The starting design was a 121-residue nanobody that sat against a mostly looped surface of its target, a DsbD N-terminal domain-containing thiol:disulfide interchange protein from Terriglobia. Every structure and outcome described here was computed, and none was measured.

Target sequence: MRAKLTVSILAAALAAAAQPVQVLSVSAPVRTAAKRGGEAKLKLTLKLKDGYHVNSHTPNDDYLIPLRISWEKGPLEPIETVFPKPRLEKYPFSAKPVSVFSGAFEVTARFRVAASAPAGIMALSGKLRYQACTETMCLPPKTIDVKAPVEVVP

Starting nanobody: QVQLVESGGGLVQAGGSLRLSCAASGFTISSYNVHWYRQAPGKEREWVAAISSSGSSIHYADSVKGRFTISRDNAKNTVYLQMNSLKPEDTAVYYCNVFPPRDSDPDDQYWGQGTQVTVSS

Predicted complex (target, then binder):
Amino acid sequence: MRAKLTVSILAAALAAAAQPVQVLSVSAPVRTAAKRGGEAKLKLTLKLKDGYHVNSHTPNDDYLIPLRISWEKGPLEPIETVFPKPRLEKYPFSAKPVSVFSGAFEVTARFRVAASAPAGIMALSGKLRYQACTETMCLPPKTIDVKAPVEVVP
Amino acid sequence: QVQLVESGGGLVQAGGSLRLSCAASGFTISSYNVHWYRQAPGKEREWVAAISSSGSSIHYADSVKGRFTISRDNAKNTVYLQMNSLKPEDTAVYYCNVFPPRDSDPDDQYWGQGTQVTVSS
């Protein structure tokens, strides 16, 4: 598939490398019900560690890596993902203001439930990619798993 | 098979220069934004420089502005990082990362294995 980052822990005989910091958390609803043939709506809460921001889903420069969710194929077909209005902030590493999110915010994802979807509880799985920066430095982009249970009712 | 290979690292005295290469195989690098990152032992990996797929947008971390130059040679499917006036603080493993322009799958990025740069005082 893809060339993965070979684990870049140099096989230093003394493994002193710091652990990467996960600065974004995602909370999904513990329960969402949706009718077969209908629509499911998930509100995800994203929260950043203090001192960090992420590029928004609509960055204003091509090199900036946008916030994005992709969903695995299944009986729930994505319709749209709605993000809040980003803020424009000035940082020393960028000549132009940067379109960002910080703190805690909600992202709403809507899905079509296939008419053929089996009834019962299923796990909706997706991947969230983000790039977090402090005021003065940016971290590499990171992808985290998003999972949410959805109960499909007839 | 998709691969990125960094090369050009080594040991150099402070004040010296190195040119790093990031060569792509199995895909066309001109379709991607390319970033350089570096990681010193015990520190977080940090962004160093970026060049957009078109080549029209080039950016540097403050710590390297005026000393490093990122460039692309699409005919050779390669991106370069020219590092001048090197300092001991530049000692790190340097990684290239390719990232598709907008509307891409979050998993559509590739990393190289890294190349060591060591700057002695």

Residues are numbered sequentially along each chain, with no antibody numbering scheme. The binder's framework residues Tyr37, Arg45 and Trp111 gathered around the target's Pro140, while its Trp47 formed a backbone hydrogen bond with the target's Cys138. CDR1 and CDR2 met the target loop carrying Asp61, Asp62 and Tyr63, and CDR3 stretched across the target's Ile65 toward the strand residues Arg68 and Arg129.

The first trial put tyrosine in place of Phe99 in the binder's CDR3, and predicted affinity was essentially conserved. The phenylalanine had rested against the target's Ile65, Pro66 and Arg129. Tyrosine kept only Ile65, and the binder's Ser104 lost a backbone hydrogen bond to the target's Arg68. Those contacts apparently counted for little, and the starting design remained the incumbent, the best design so far.

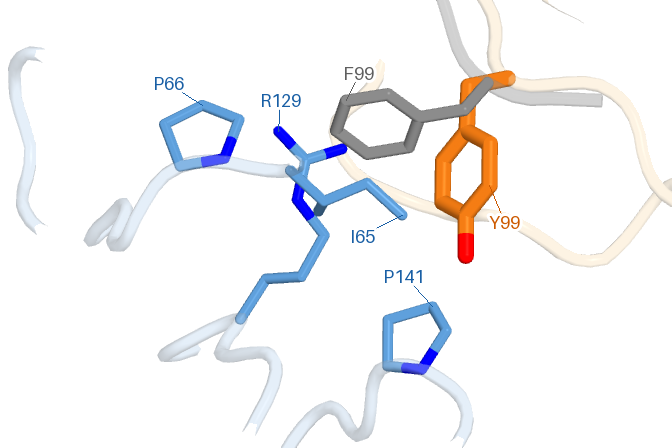
Tyrosine (orange) in place of the binder's Phe99 (gray), with the target's Ile65, Pro66, Arg129 and Pro141 in blue. Each close-up shows one of several predicted models, with close polar atoms joined by dashes; the discussion ignores those that don't recur across predictions.

With asparagine installed in place of Arg102, also in CDR3, the nanobody was predicted to be a far superior binder. Arginine had made a hydrogen bond to the backbone of the target's Pro59. Asn102 instead lay against the target's Asp62, bonded to it backbone to backbone, and used its main chain to bond with the target's Arg68 as well. Next door, the binder's Asp103 gained contact with the target's Ile65 and a salt bridge to Arg129, which also picked up a hydrogen bond from the binder's Gln109. A few contacts were lost, but the small polar residue seemed to let the loop seat better. This design became the incumbent.

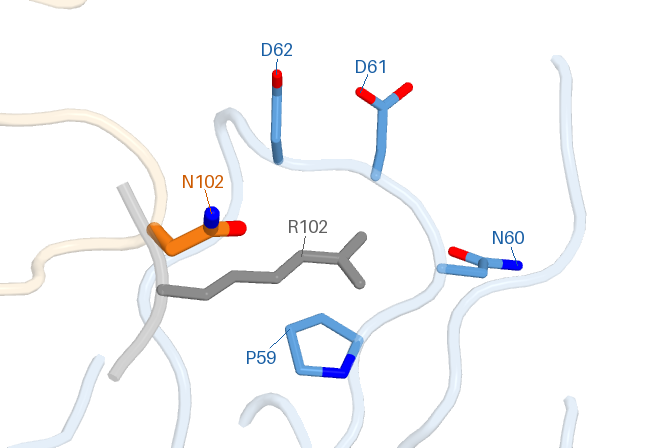
Asparagine in place of Arg102, beside the target's Pro59, Asn60, Asp61 and Asp62.

The modelled grip neither tightened nor loosened appreciably with glycine in place of Ser56. Neither residue made a lasting contact with the target from this CDR2 position, so there was little to gain or lose. Serine stayed.

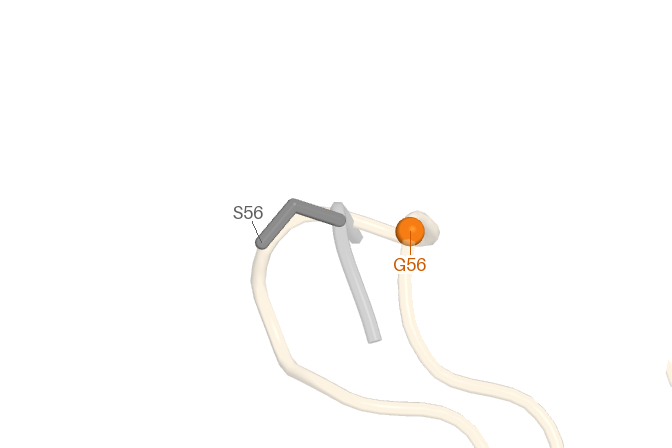
Glycine in place of Ser56, with no target residue near enough to draw.

Glutamate in place of Asn102 was evaluated next, and the computed call was strongly unfavorable. The hydrogen bonds to the target's Asp62 and Arg68 vanished, and glutamate found no stable partner. The binder's Asp103 also lost its Ile65 contact, its backbone bond to Arg68 and its salt bridge to Arg129. A negative charge near the target's Asp62 may have contributed, but the damage spread beyond the replaced residue.

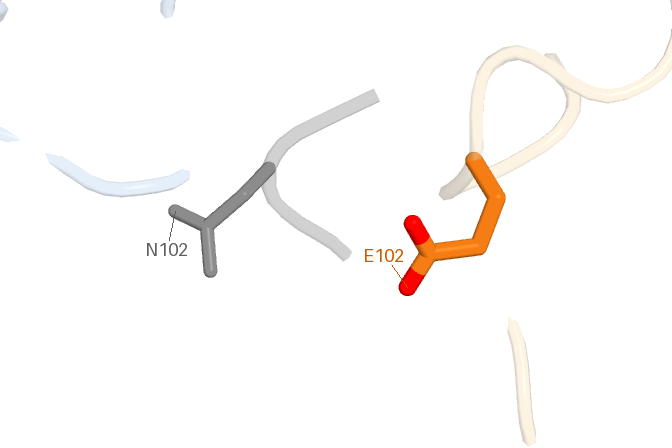
Glutamate in place of Asn102, with the old binder laid onto the new pose and no target residue close enough to show.

Introduced in place of the binder's Asp103, glycine compromised predicted affinity. The aspartate had lain against the target's Ile65 and Arg129 and formed salt bridges with both Arg68 and Arg129, a natural job for a carboxylate between two positive side chains. Glycine only grazed the arginines, and the binder's Asn102 lost both of its backbone hydrogen bonds.

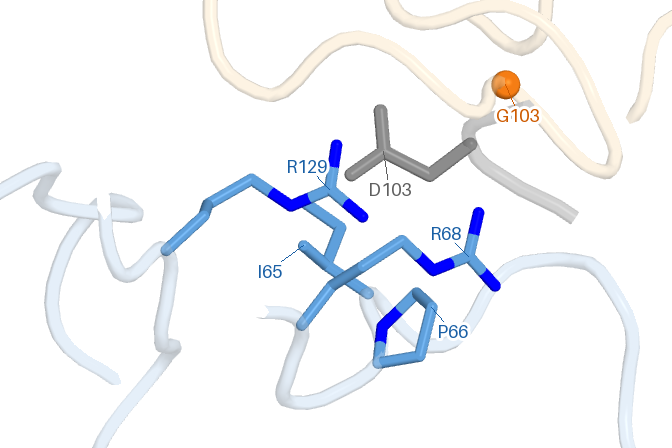
Glycine in place of Asp103, with the target's Ile65, Pro66, Arg68 and Arg129.

With isoleucine in place of Asp103, the nanobody was expected to be an inferior binder. Isoleucine made plenty of contact, touching the target's Arg68, Ile69, Ser70 and Arg129, but it could form no salt bridge, and the backbone bonds of the binder's Asn102 again disappeared. Hydrophobic bulk seemed a poor exchange for charge pairing.

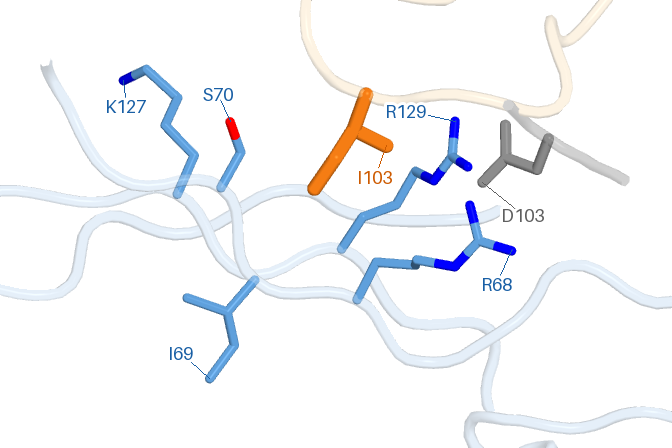
Isoleucine in place of Asp103, with the old binder laid onto the new pose, near the target's Arg68, Ile69, Ser70 and Arg129.

The predicted grip loosened with serine in place of Asp103. The binder shifted on the target, serine kept only a glancing contact with the target's Arg68, and the binder's Asn102 lost the same two bonds. Tiny, hydrophobic and polar replacements had now all fallen short, suggesting that the negative charge both engaged the arginines and steadied the neighboring backbone. The incumbent kept Asp103.

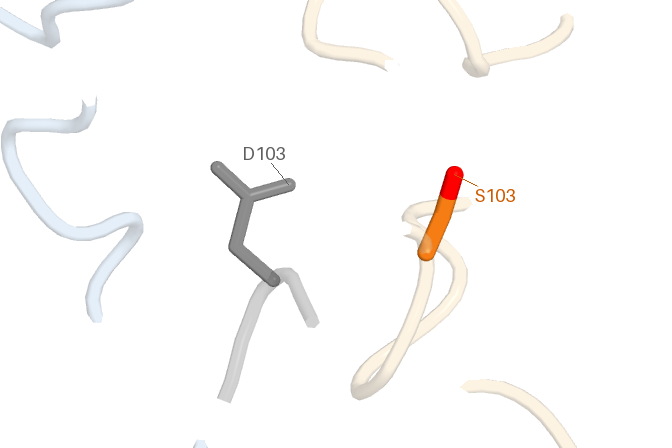
Serine in place of Asp103, with the old binder laid onto the new pose and no target residue in drawing range.

For arginine in place of Ser57 in CDR2, the computed verdict was unfavorable. Serine had hydrogen-bonded to the target's Asp61. Arginine turned that into a salt bridge, but also brought its positive charge close to the target's Lys96. Repulsion plausibly outweighed the new pairing, a reminder to look at everything a long side chain can reach.

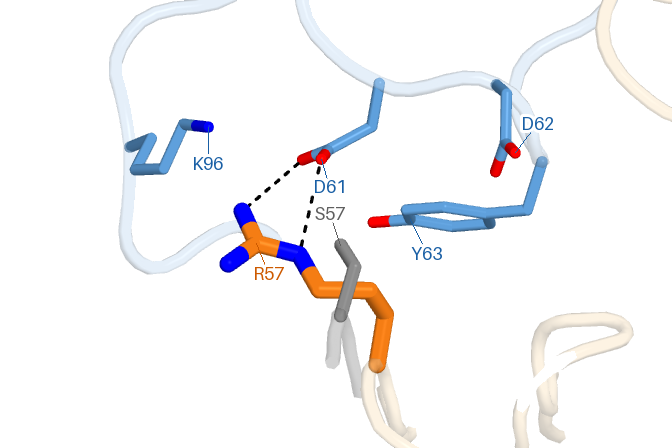
Arginine in place of Ser57, among the target's Asp61, Asp62, Tyr63 and Lys96.

Introduced in place of the binder's Phe99, asparagine improved predicted affinity. In the incumbent, the ring had touched only the target's Ile65, and asparagine scarcely reached even that. The contacts did not explain the gain, though a smaller residue may have left CDR3 more room to settle. This design, carrying Asn99 and Asn102, became the incumbent.

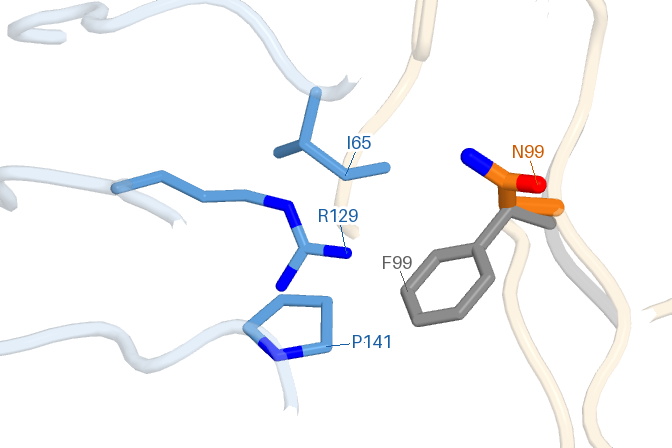
Asparagine in place of Phe99, with the target's Ile65, Arg129 and Pro141.

With aspartate in place of Asn33 in CDR1, the model anticipated an inferior binder. Asparagine had hydrogen-bonded to the backbone of the target's Asp62 and leaned on Tyr63. Aspartate hardly met Asp62, the binder moved, and its Asn102 lost its own backbone bond to that residue. The replacement traded a hydrogen bond donor for a negative charge beside an acidic loop, which probably accounted for the loss.

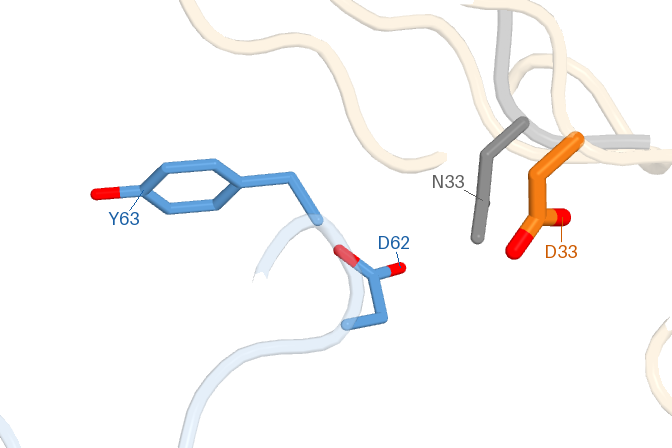
Aspartate in place of Asn33, next to the target's Asp62 and Tyr63.

The modelled grip loosened with arginine in place of Pro101 in CDR3. Proline had only brushed the target's Asp62, and arginine made no persistent contact despite its complementary charge. The pose changed, the binder's Asn102 came away from Asp62, and its Asp103 left the target's Ile65. Proline's rigid ring was probably helping to shape the loop.

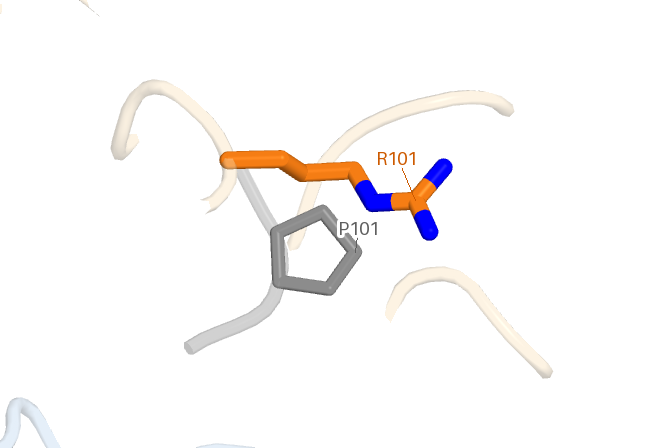
Arginine in place of Pro101, with the old binder laid onto the new pose and no target residue near enough to appear.

Threonine in place of Asn102 drew an unfavorable prediction. Although small and polar, it held neither the target's Asp62 nor Arg68. The binder shifted, and its Asp103 lost contact with the target's Ile65 and its backbone bond to Arg68. Threonine's branched side chain may have disfavored a backbone shape that asparagine adopts easily.

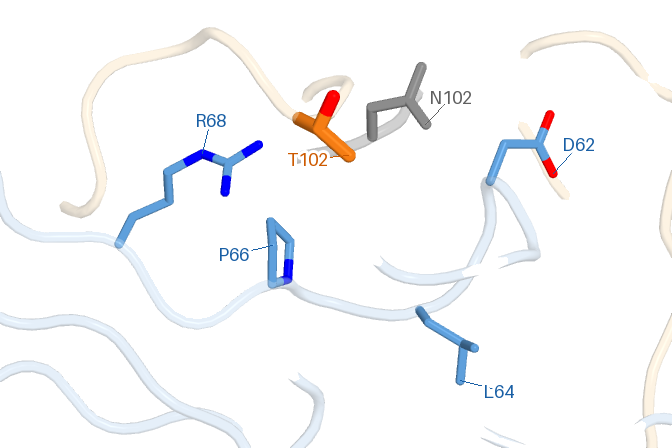
Threonine in place of Asn102, with the target's Asp62, Leu64, Pro66 and Arg68.

Introduced in place of Ser52 in CDR2, arginine raised predicted affinity. Serine had been at the very edge of contact with the target's Asp62, whereas arginine lay against it and formed salt bridges to both Asp61 and Asp62. The binder's Asn33 added a hydrogen bond to Asp62, and its His35 and His59 each gained an interaction with the target's Tyr63. Unlike arginine at position 57, this one reached both acids with no evident clash of like charges. It joined the two asparagines in a new incumbent.

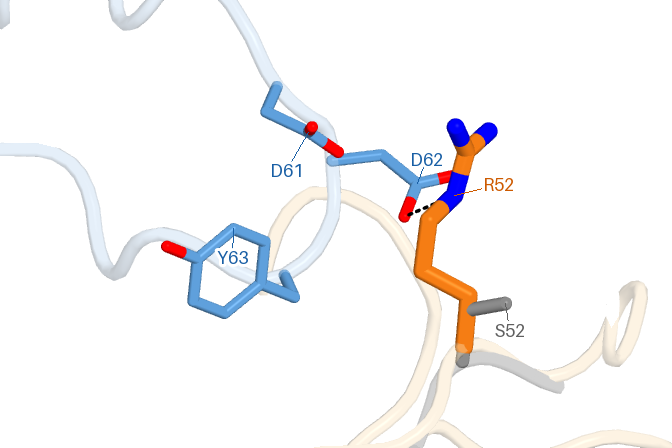
Arginine in place of Ser52, with the target's Asp61, Asp62 and Tyr63.

With tyrosine installed in place of Asn99, the nanobody was predicted to be a far inferior binder. The ring restored firm contact with the target's Ile65, but the pose shifted and the binder's Asn33 lost its hold on the target's Asp62 and Tyr63. Tyrosine had matched phenylalanine in the starting design, and both rings had now lost to asparagine in later ones. Bulk here seemed to suit the revised interface poorly.

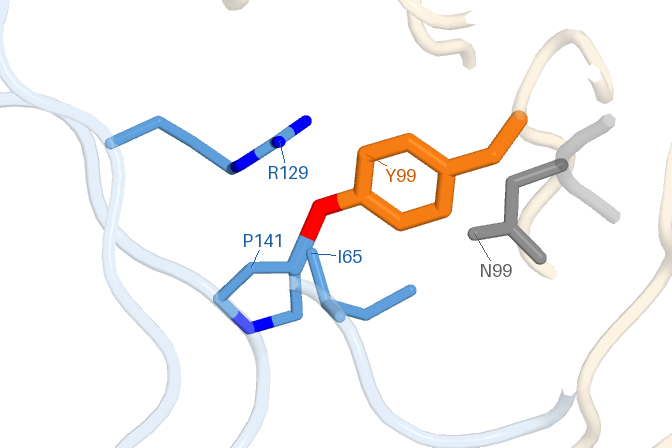
Tyrosine in place of Asn99, near the target's Ile65, Arg129 and Pro141.

The computed grip loosened sharply with arginine in place of Asn102, a return to the starting residue. Both backbone hydrogen bonds went, leaving only a faint contact with the target's Arg68. The binder moved, and its Asn33 and His59 each lost a hydrogen bond to the acidic target loop. The other carried replacements evidently could not make up for losing this asparagine.

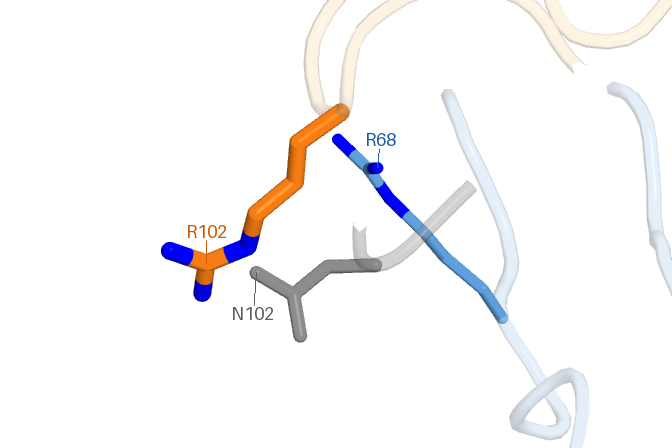
Arginine in place of Asn102, with the old binder laid onto the new pose, beside the target's Arg68.

Asparagine in place of Pro106 in CDR3 was evaluated, and the prediction was strongly unfavorable. Proline had rested against the target's Arg129, while asparagine made no lasting contact. Farther away, the binder's Asn33 lost its bond to the backbone of the target's Asp62, and its Glu44 lost one to the target's Val21. Such distant effects suggested that proline supplied loop rigidity as well as a contact surface.

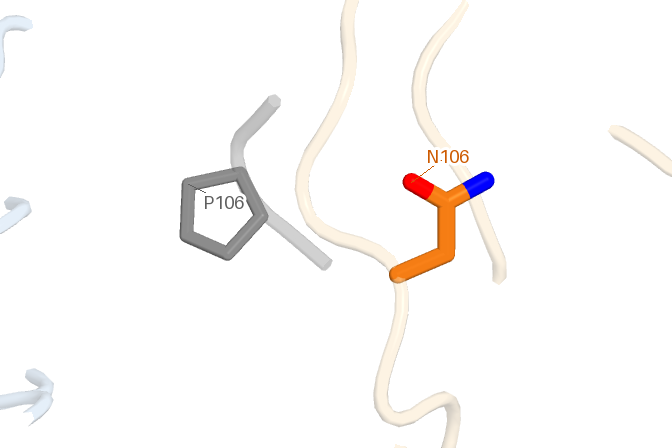
Asparagine in place of Pro106, with the old binder laid onto the new pose and no target residue close enough to draw.

Introduced in place of Asn102, methionine severely compromised predicted affinity. It gave up the backbone bonds to the target's Asp62 and Arg68 and only skimmed the latter, while the binder's Arg52 lost its salt bridge to the target's Asp61. Positive, negative, branched and hydrophobic side chains had all done worse at position 102, pointing to asparagine's compact shape and backbone preferences more than to charge alone.

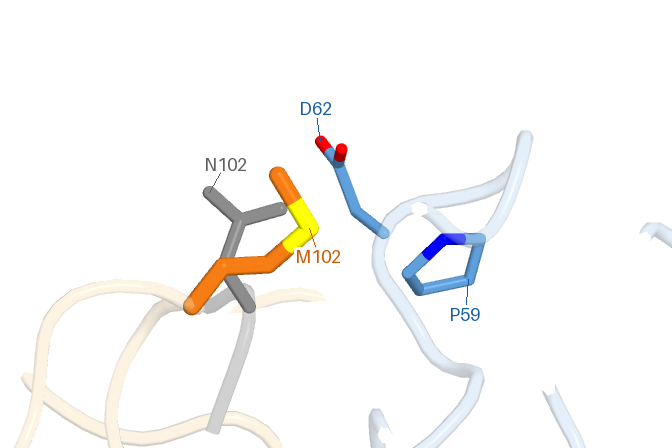
Methionine in place of Asn102, near the target's Pro59 and Asp62.

The best design overall therefore carried arginine in place of Ser52, asparagine in place of Phe99 and asparagine in place of Arg102. It was predicted to bind far better than the starting design, with a confidently modelled interface.

Final nanobody: QVQLVESGGGLVQAGGSLRLSCAASGFTISSYNVHWYRQAPGKEREWVAAIRSSGSSIHYADSVKGRFTISRDNAKNTVYLQMNSLKPEDTAVYYCNVNPPNDSDPDDQYWGQGTQVTVSS

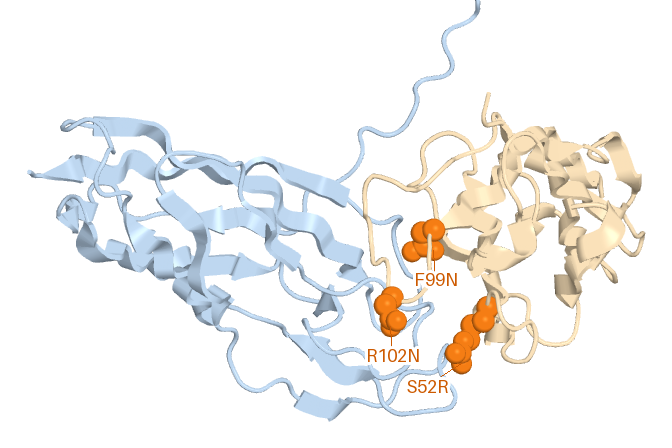
The whole final complex, with the target in pale blue, the binder in pale orange and the side chains that differ from the start as orange spheres.

For this target, the predictions favored a binder that engaged two oppositely charged patches. The target's Asp61 and Asp62 were best met by arginine at binder position 52 and a neutral hydrogen bond donor, asparagine, at 33. The target's Arg68 and Arg129 called for aspartate at binder position 103. Asparagine at 102 linked the patches through its backbone, with prolines at 101 and 106 apparently holding CDR3 in shape, and a small polar residue was preferred at 99. The framework contacts around the target's Cys138 and Pro140 persisted into the final design but were never varied. The predictions argued against a negative charge at binder position 33, a positive one at 57 near the target's Lys96, aromatic bulk at 99, and replacements that unseated the stretch from Pro101 to Asp103, even when they offered new contacts of their own.